Side-chain choices in a minibinder against LptE

A tyrosine on a strand of the LPS-assembly lipoprotein LptE offers a binder both an aromatic ring to lean against and a backbone to hydrogen bond with. The 90-residue minibinder discussed here pairs its fourth strand with that target strand and lays a helix alongside. All structures and outcomes are computed rather than measured, so read every effect on binding as a prediction.

Target sequence: MRPRLLALGLALLLAGCGYSARGTLPDHIRTVAVPVFTNRTAEPAVENLLTRAVVEAFSTSGRLRVVRPEEADAVLEGEVIGYEVQALAFDAQANVRRYRLVVTLNLRFRDTRRNEVLFEESRLQERADFRVVGAASQTIGREESALGAAAVDIARAIVSLALERF

Starting binder: QPPEYDMKPTKNEKGVVTIDMIRPDDPGVVMRVIYIPQPGDLDDDDNENTLSGELTVRPVGPDVTAKTIIEAVQNNRDEIIRAVKRAIRQ

Substitutions are always in the binder, and each mutant is compared with the parent sequence, meaning the best design up to that point.

V57R is predicted to bind far worse. Val57, in the binder's pairing strand, hydrogen bonds backbone to backbone with target Val85, whereas the mutant cannot be placed reliably on the target. A long, charged side chain probably does not fit where the strands meet.

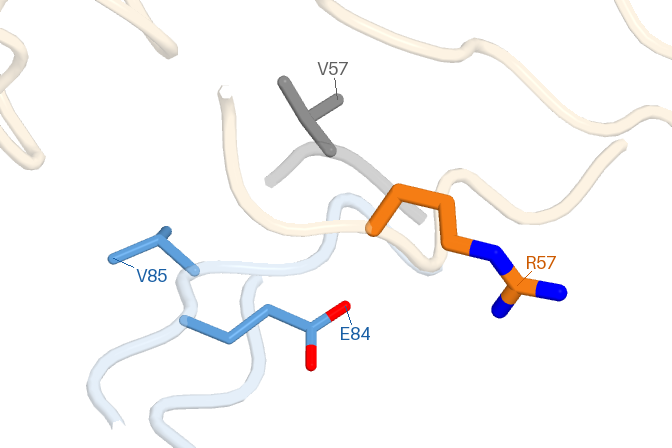
V57R beside target Glu84 and Val85, with the old side chain gray, the new one orange and target residues blue. Dashes in these pictures mark polar contacts in a single prediction; the discussion ignores those that don't recur across predictions.

With T65W, the modelled interaction gets weaker. Thr65, in the loop before the binder's helix, rests against target Glu43 and Pro44, while tryptophan only grazes target Ala42 and Glu43. The indole may be too large to settle against this target loop.

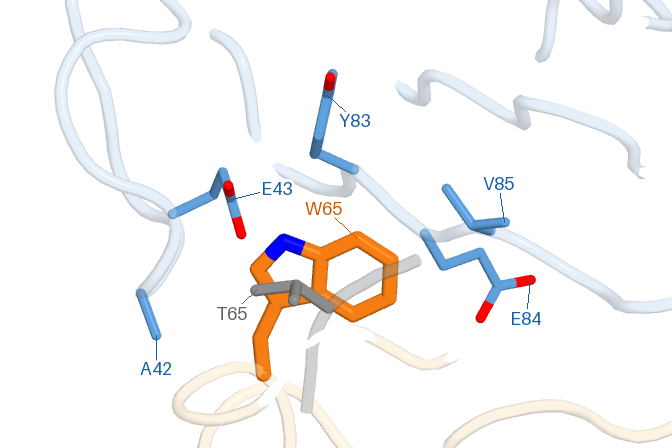
T65W near target Ala42, Glu43 and Tyr83, with the old binder laid onto the new pose.

E54P is computed to be highly favorable and becomes the parent sequence. Binder Glu54, just before the pairing strand, touches target Leu88 and forms a salt bridge with target Arg100. Proline keeps only the leucine contact, so the contacts do not explain the gain. Its ring restricts the backbone and may hold the loop in a shape suited to pairing.

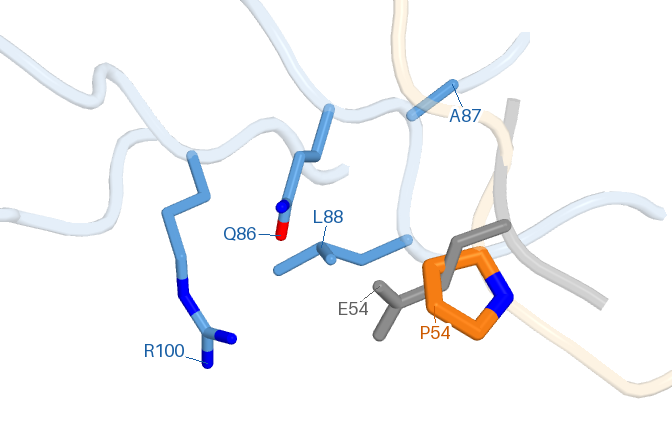
E54P with target Gln86, Ala87, Leu88 and Arg100.

V57H+R58F is far less likely to bind, by the model. The parent has Val57 paired with target Val85 and Arg58 in a salt bridge with target Glu84, but the mutant has no dependable bound arrangement. Either strand substitution could be responsible, although the result echoes V57R.

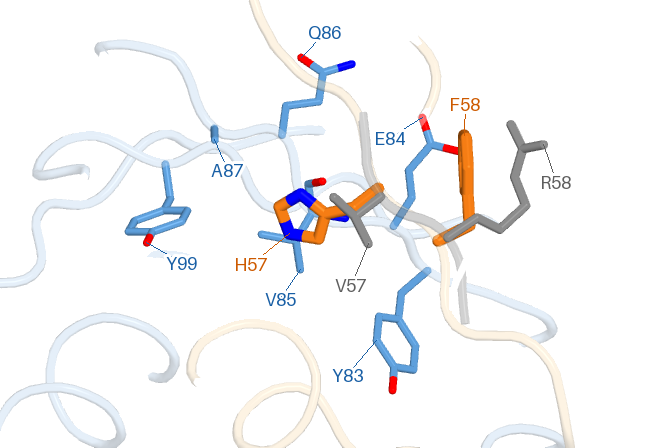
V57H+R58F along target Tyr83 to Ala87, with the mutant laid onto the earlier design's pose.

T56S+D63N leaves predicted binding essentially unchanged. In the binder's strand, Thr56 lies against target Glu84 and Gln86, and serine instead hydrogen bonds to that glutamate, possibly an even trade. Binder loop position 63 just brushes target Ala42 in both versions. Neither substitution is kept.

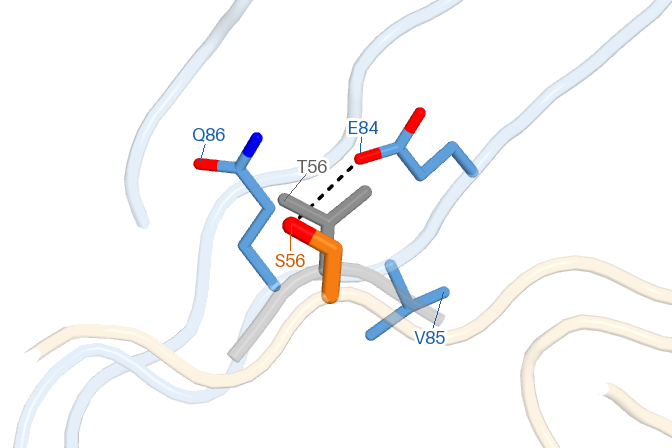
T56S opposite target Glu84, Val85 and Gln86.

A66I+D78L is predicted to bind better, and both helix substitutions join the parent sequence. Binder Ala66 touches target Tyr83 and Leu147. Isoleucine retains these contacts and the backbone hydrogen bonds to target Glu43 and Tyr83, and adds packing against target Glu43, Val85 and Leu101, apparently filling a largely hydrophobic hollow. Binder Leu78 reaches target Ala94, where aspartate had no lasting partner. Nearby, binder Thr50 gains a hydrogen bond to the backbone of target Phe90. Better nonpolar burial is a plausible cause, but neither substitution is tested alone.

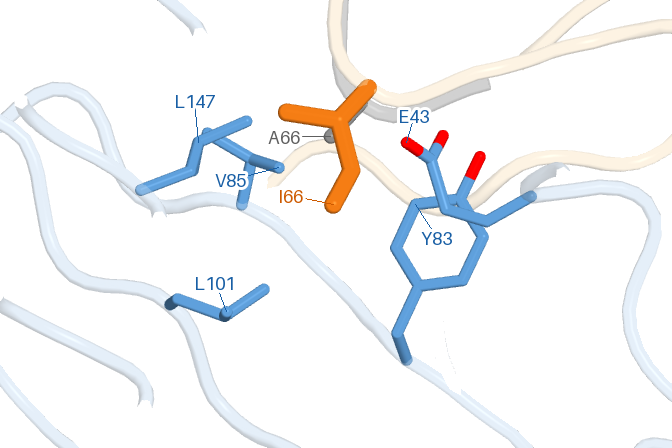
A66I among target Glu43, Tyr83, Val85, Leu101 and Leu147.

N49I+R77S is computed to be neutral and is not retained. Binder loop position 49 stays at the fringe of the site. On the helix, serine gives up Arg77's contacts with target Asn95, but touches target Phe90 and still hydrogen bonds to the backbone of target Ala94, which may be enough.

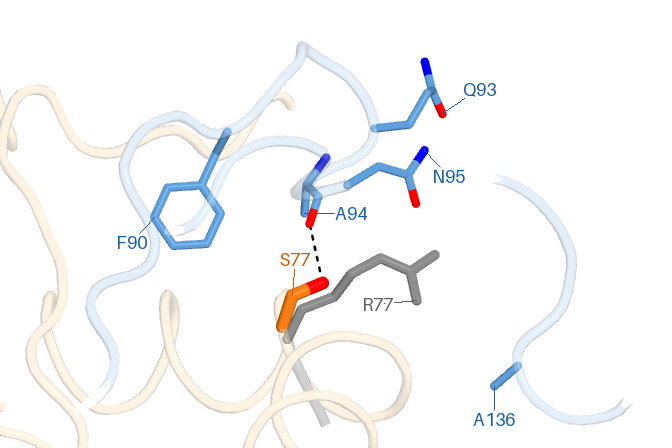
R77S near target Phe90, Ala94 and Asn95.

For K67R, the modelled interaction stays about as strong, so the parent stands. Lys67 on the binder's helix leans on target Ile140. Arginine keeps the charge and also reaches target Glu143, with no evident benefit.

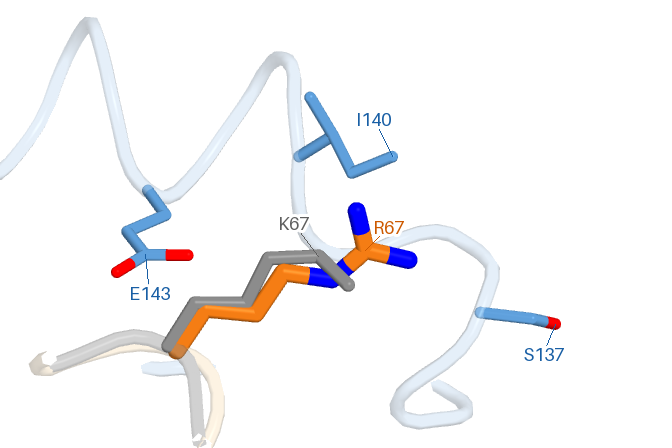
K67R with target Ser137, Ile140 and Glu143.

R77A is about as likely to bind as the parent, by the model, and is set aside. Alanine still touches target Ala94 but loses the arginine's hydrogen bonds to that residue and target Asn95. Such bonds may be worth little where water can replace them.

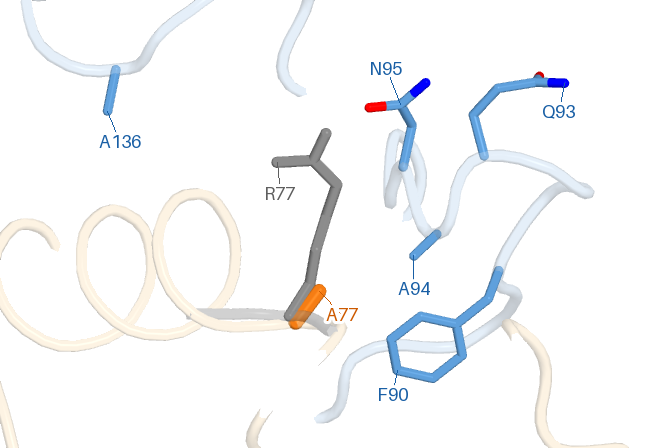
R77A beside target Phe90, Ala94 and Asn95.

Predicted binding is reduced by V64R+E71D. Binder loop position 64 keeps its backbone hydrogen bond to target Tyr83. On the helix, Glu71 has no persistent contact in the parent, while Asp71 sits near the likewise negative target Glu143. Binder Ile66 also loses touch with target Val85. Repulsion or disturbed packing could explain the loss, and the two substitutions cannot be separated.

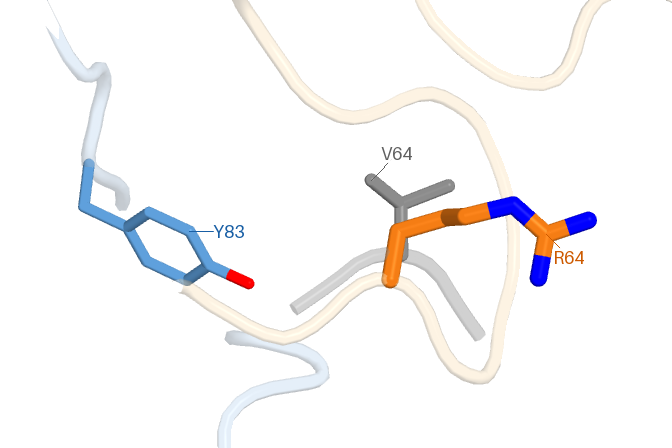
V64R next to target Tyr83.

T56V+Q74M is predicted to bind about equally well and is not carried forward. Valine, shaped much like threonine, stays against target Glu84 and Gln86 but cannot supply the hydroxyl that bonds to the latter. Binder helix position 74 meets target Ala136 as either residue. Polarity seems dispensable in this pair.

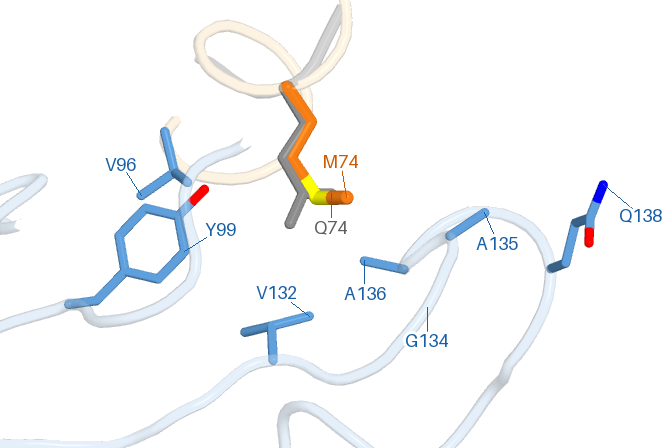
Q74M with target Val96, Tyr99, Val132 and Ala136.

R77L makes no real difference to predicted binding, so arginine stays. Leucine replaces its hydrogen bonds with packing against target Phe90, Ala94, Asn95 and Val96, while binder Ile81 loses contact with that phenylalanine. Together with the serine and alanine mutants, this suggests a permissive position.

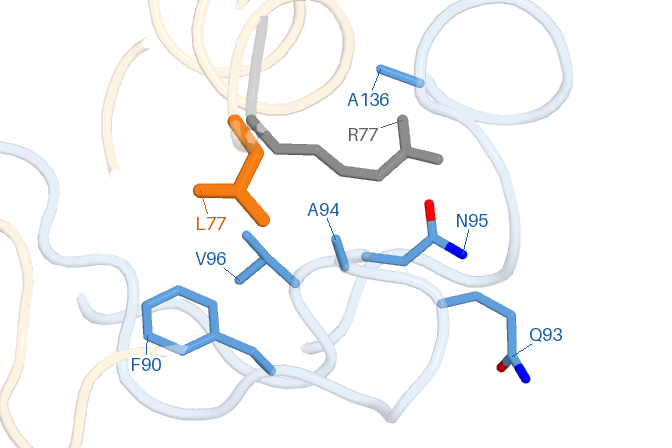
R77L against target Phe90, Ala94, Asn95 and Val96.

L51F is computed to be neutral, leaving the parent in place. Both side chains at this binder loop position lie against target Phe90, so an aromatic partner appears to offer no more than an aliphatic one.

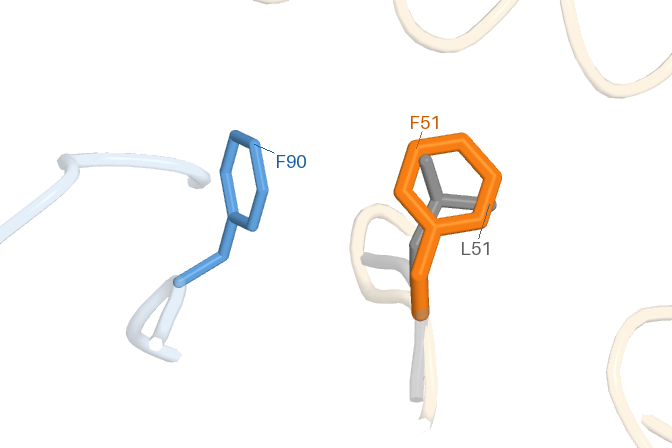
L51F alongside target Phe90.

With I69L, the modelled interaction holds level, and isoleucine is retained. This binder helix residue touches target Val85, and leucine adds target Tyr83. Meanwhile, binder Ile66 and Ile70 lose target Val85 and Val132 respectively, so packing seems merely redistributed.

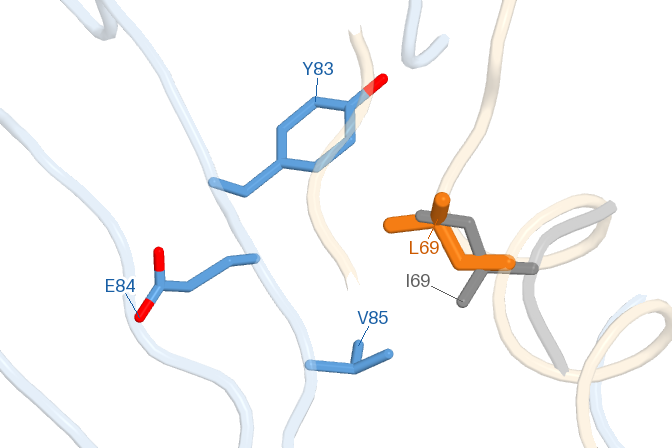
I69L by target Tyr83, Glu84 and Val85.

V73E leaves predicted binding about the same and is not adopted. Val73 on the binder's helix only skims target Ala87, Val96 and Tyr99. Glutamate lies against the alanine and hydrogen bonds to the tyrosine, which may offset the cost of bringing a charge there.

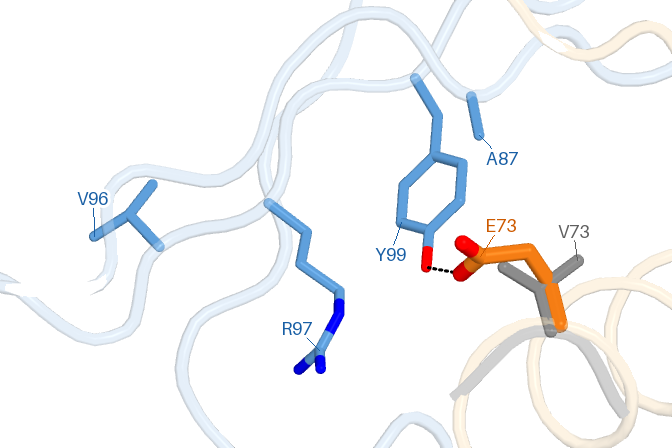
V73E amid target Ala87, Val96, Arg97 and Tyr99.

N75D is predicted to bind much like the parent, which is kept. Asn75 on the binder's helix makes glancing contact with target Ala136, and aspartate has no regular partner, so there is probably little to lose.

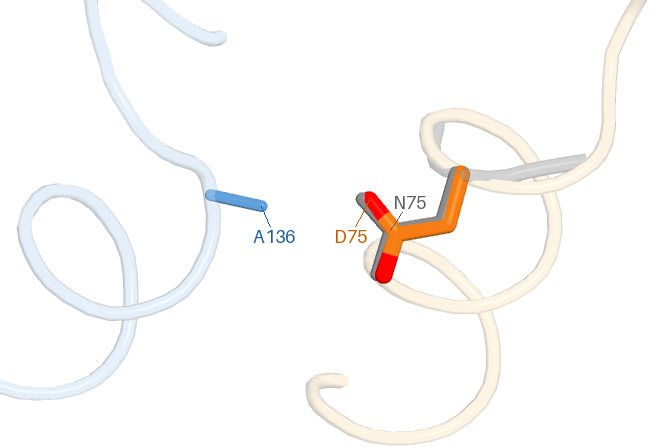
N75D near target Ala136.

E71N is computed to be neither favorable nor unfavorable and is dropped. The binder's glutamate has no stable contact, and asparagine only brushes target Ala136 and Ser137. Removing this negative charge seems to buy nothing.

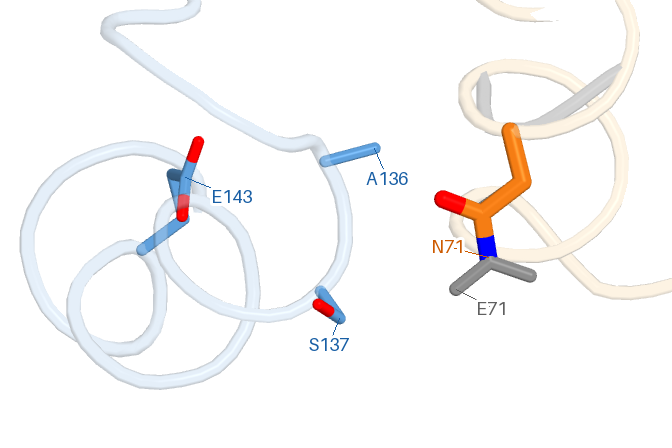
E71N with target Ala136, Ser137 and Glu143.

Predicted binding is also unchanged by K67A, so lysine remains. Alanine loses the contact with target Ile140, which suggests, as K67R does, that this binder side chain contributes little.

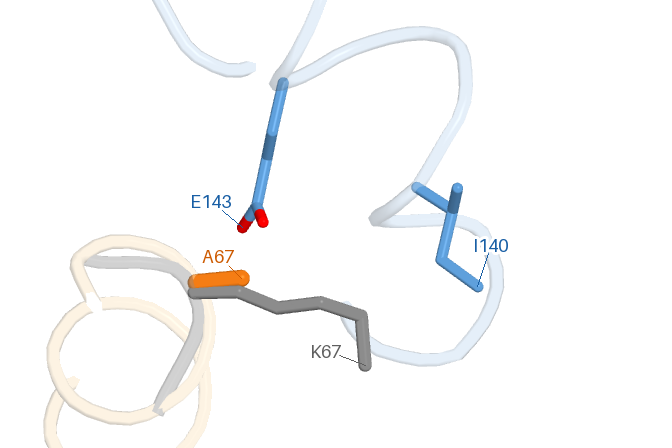
K67A beside target Ile140 and Glu143.

The best design overall is E54P+A66I+D78L. It is predicted to bind far better than the starting binder, and its interface is modelled with confidence.

Final binder: QPPEYDMKPTKNEKGVVTIDMIRPDDPGVVMRVIYIPQPGDLDDDDNENTLSGPLTVRPVGPDVTIKTIIEAVQNNRLEIIRAVKRAIRQ

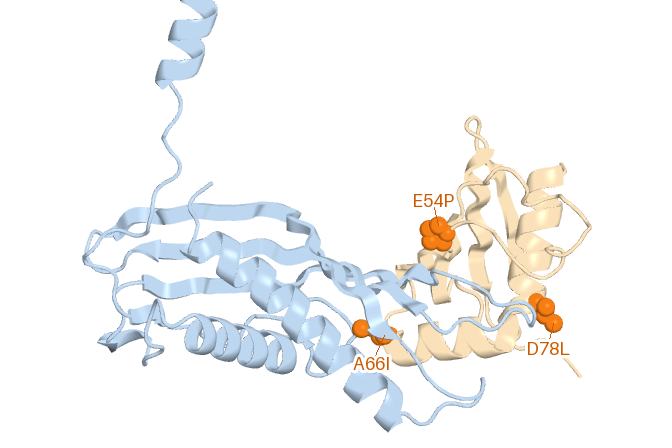
The whole final complex, with the target pale blue, the binder pale orange and side chains that differ from the start as orange spheres.

For this target, the predictions favor a paired strand backed by a hydrophobic helix face. Binder Leu55 and Val57 pair with the backbone of target Ala87 and Val85, with Arg58 bridging to target Glu84. Proline at binder position 54 is the only substitution computed to help on its own, even at the price of a salt bridge.

On the binder's helix, the predictions favor isoleucine at 66 together with leucine at 78, the former facing target Tyr83, Val85, Leu101 and Leu147. Nonpolar side chains at binder positions 69 and 70 extend that surface, and those at 51 and 81 cover target Phe90. Binder positions 56, 67 and 77 accept varied side chains, and extra contacts there bring no predicted gain.

The things to avoid in the binder are tryptophan in place of the compact Thr65 and, above all, a large or charged replacement for Val57. Arginine at 64 combined with aspartate at 71 is also computed to be unfavorable, though the share of each is unknown.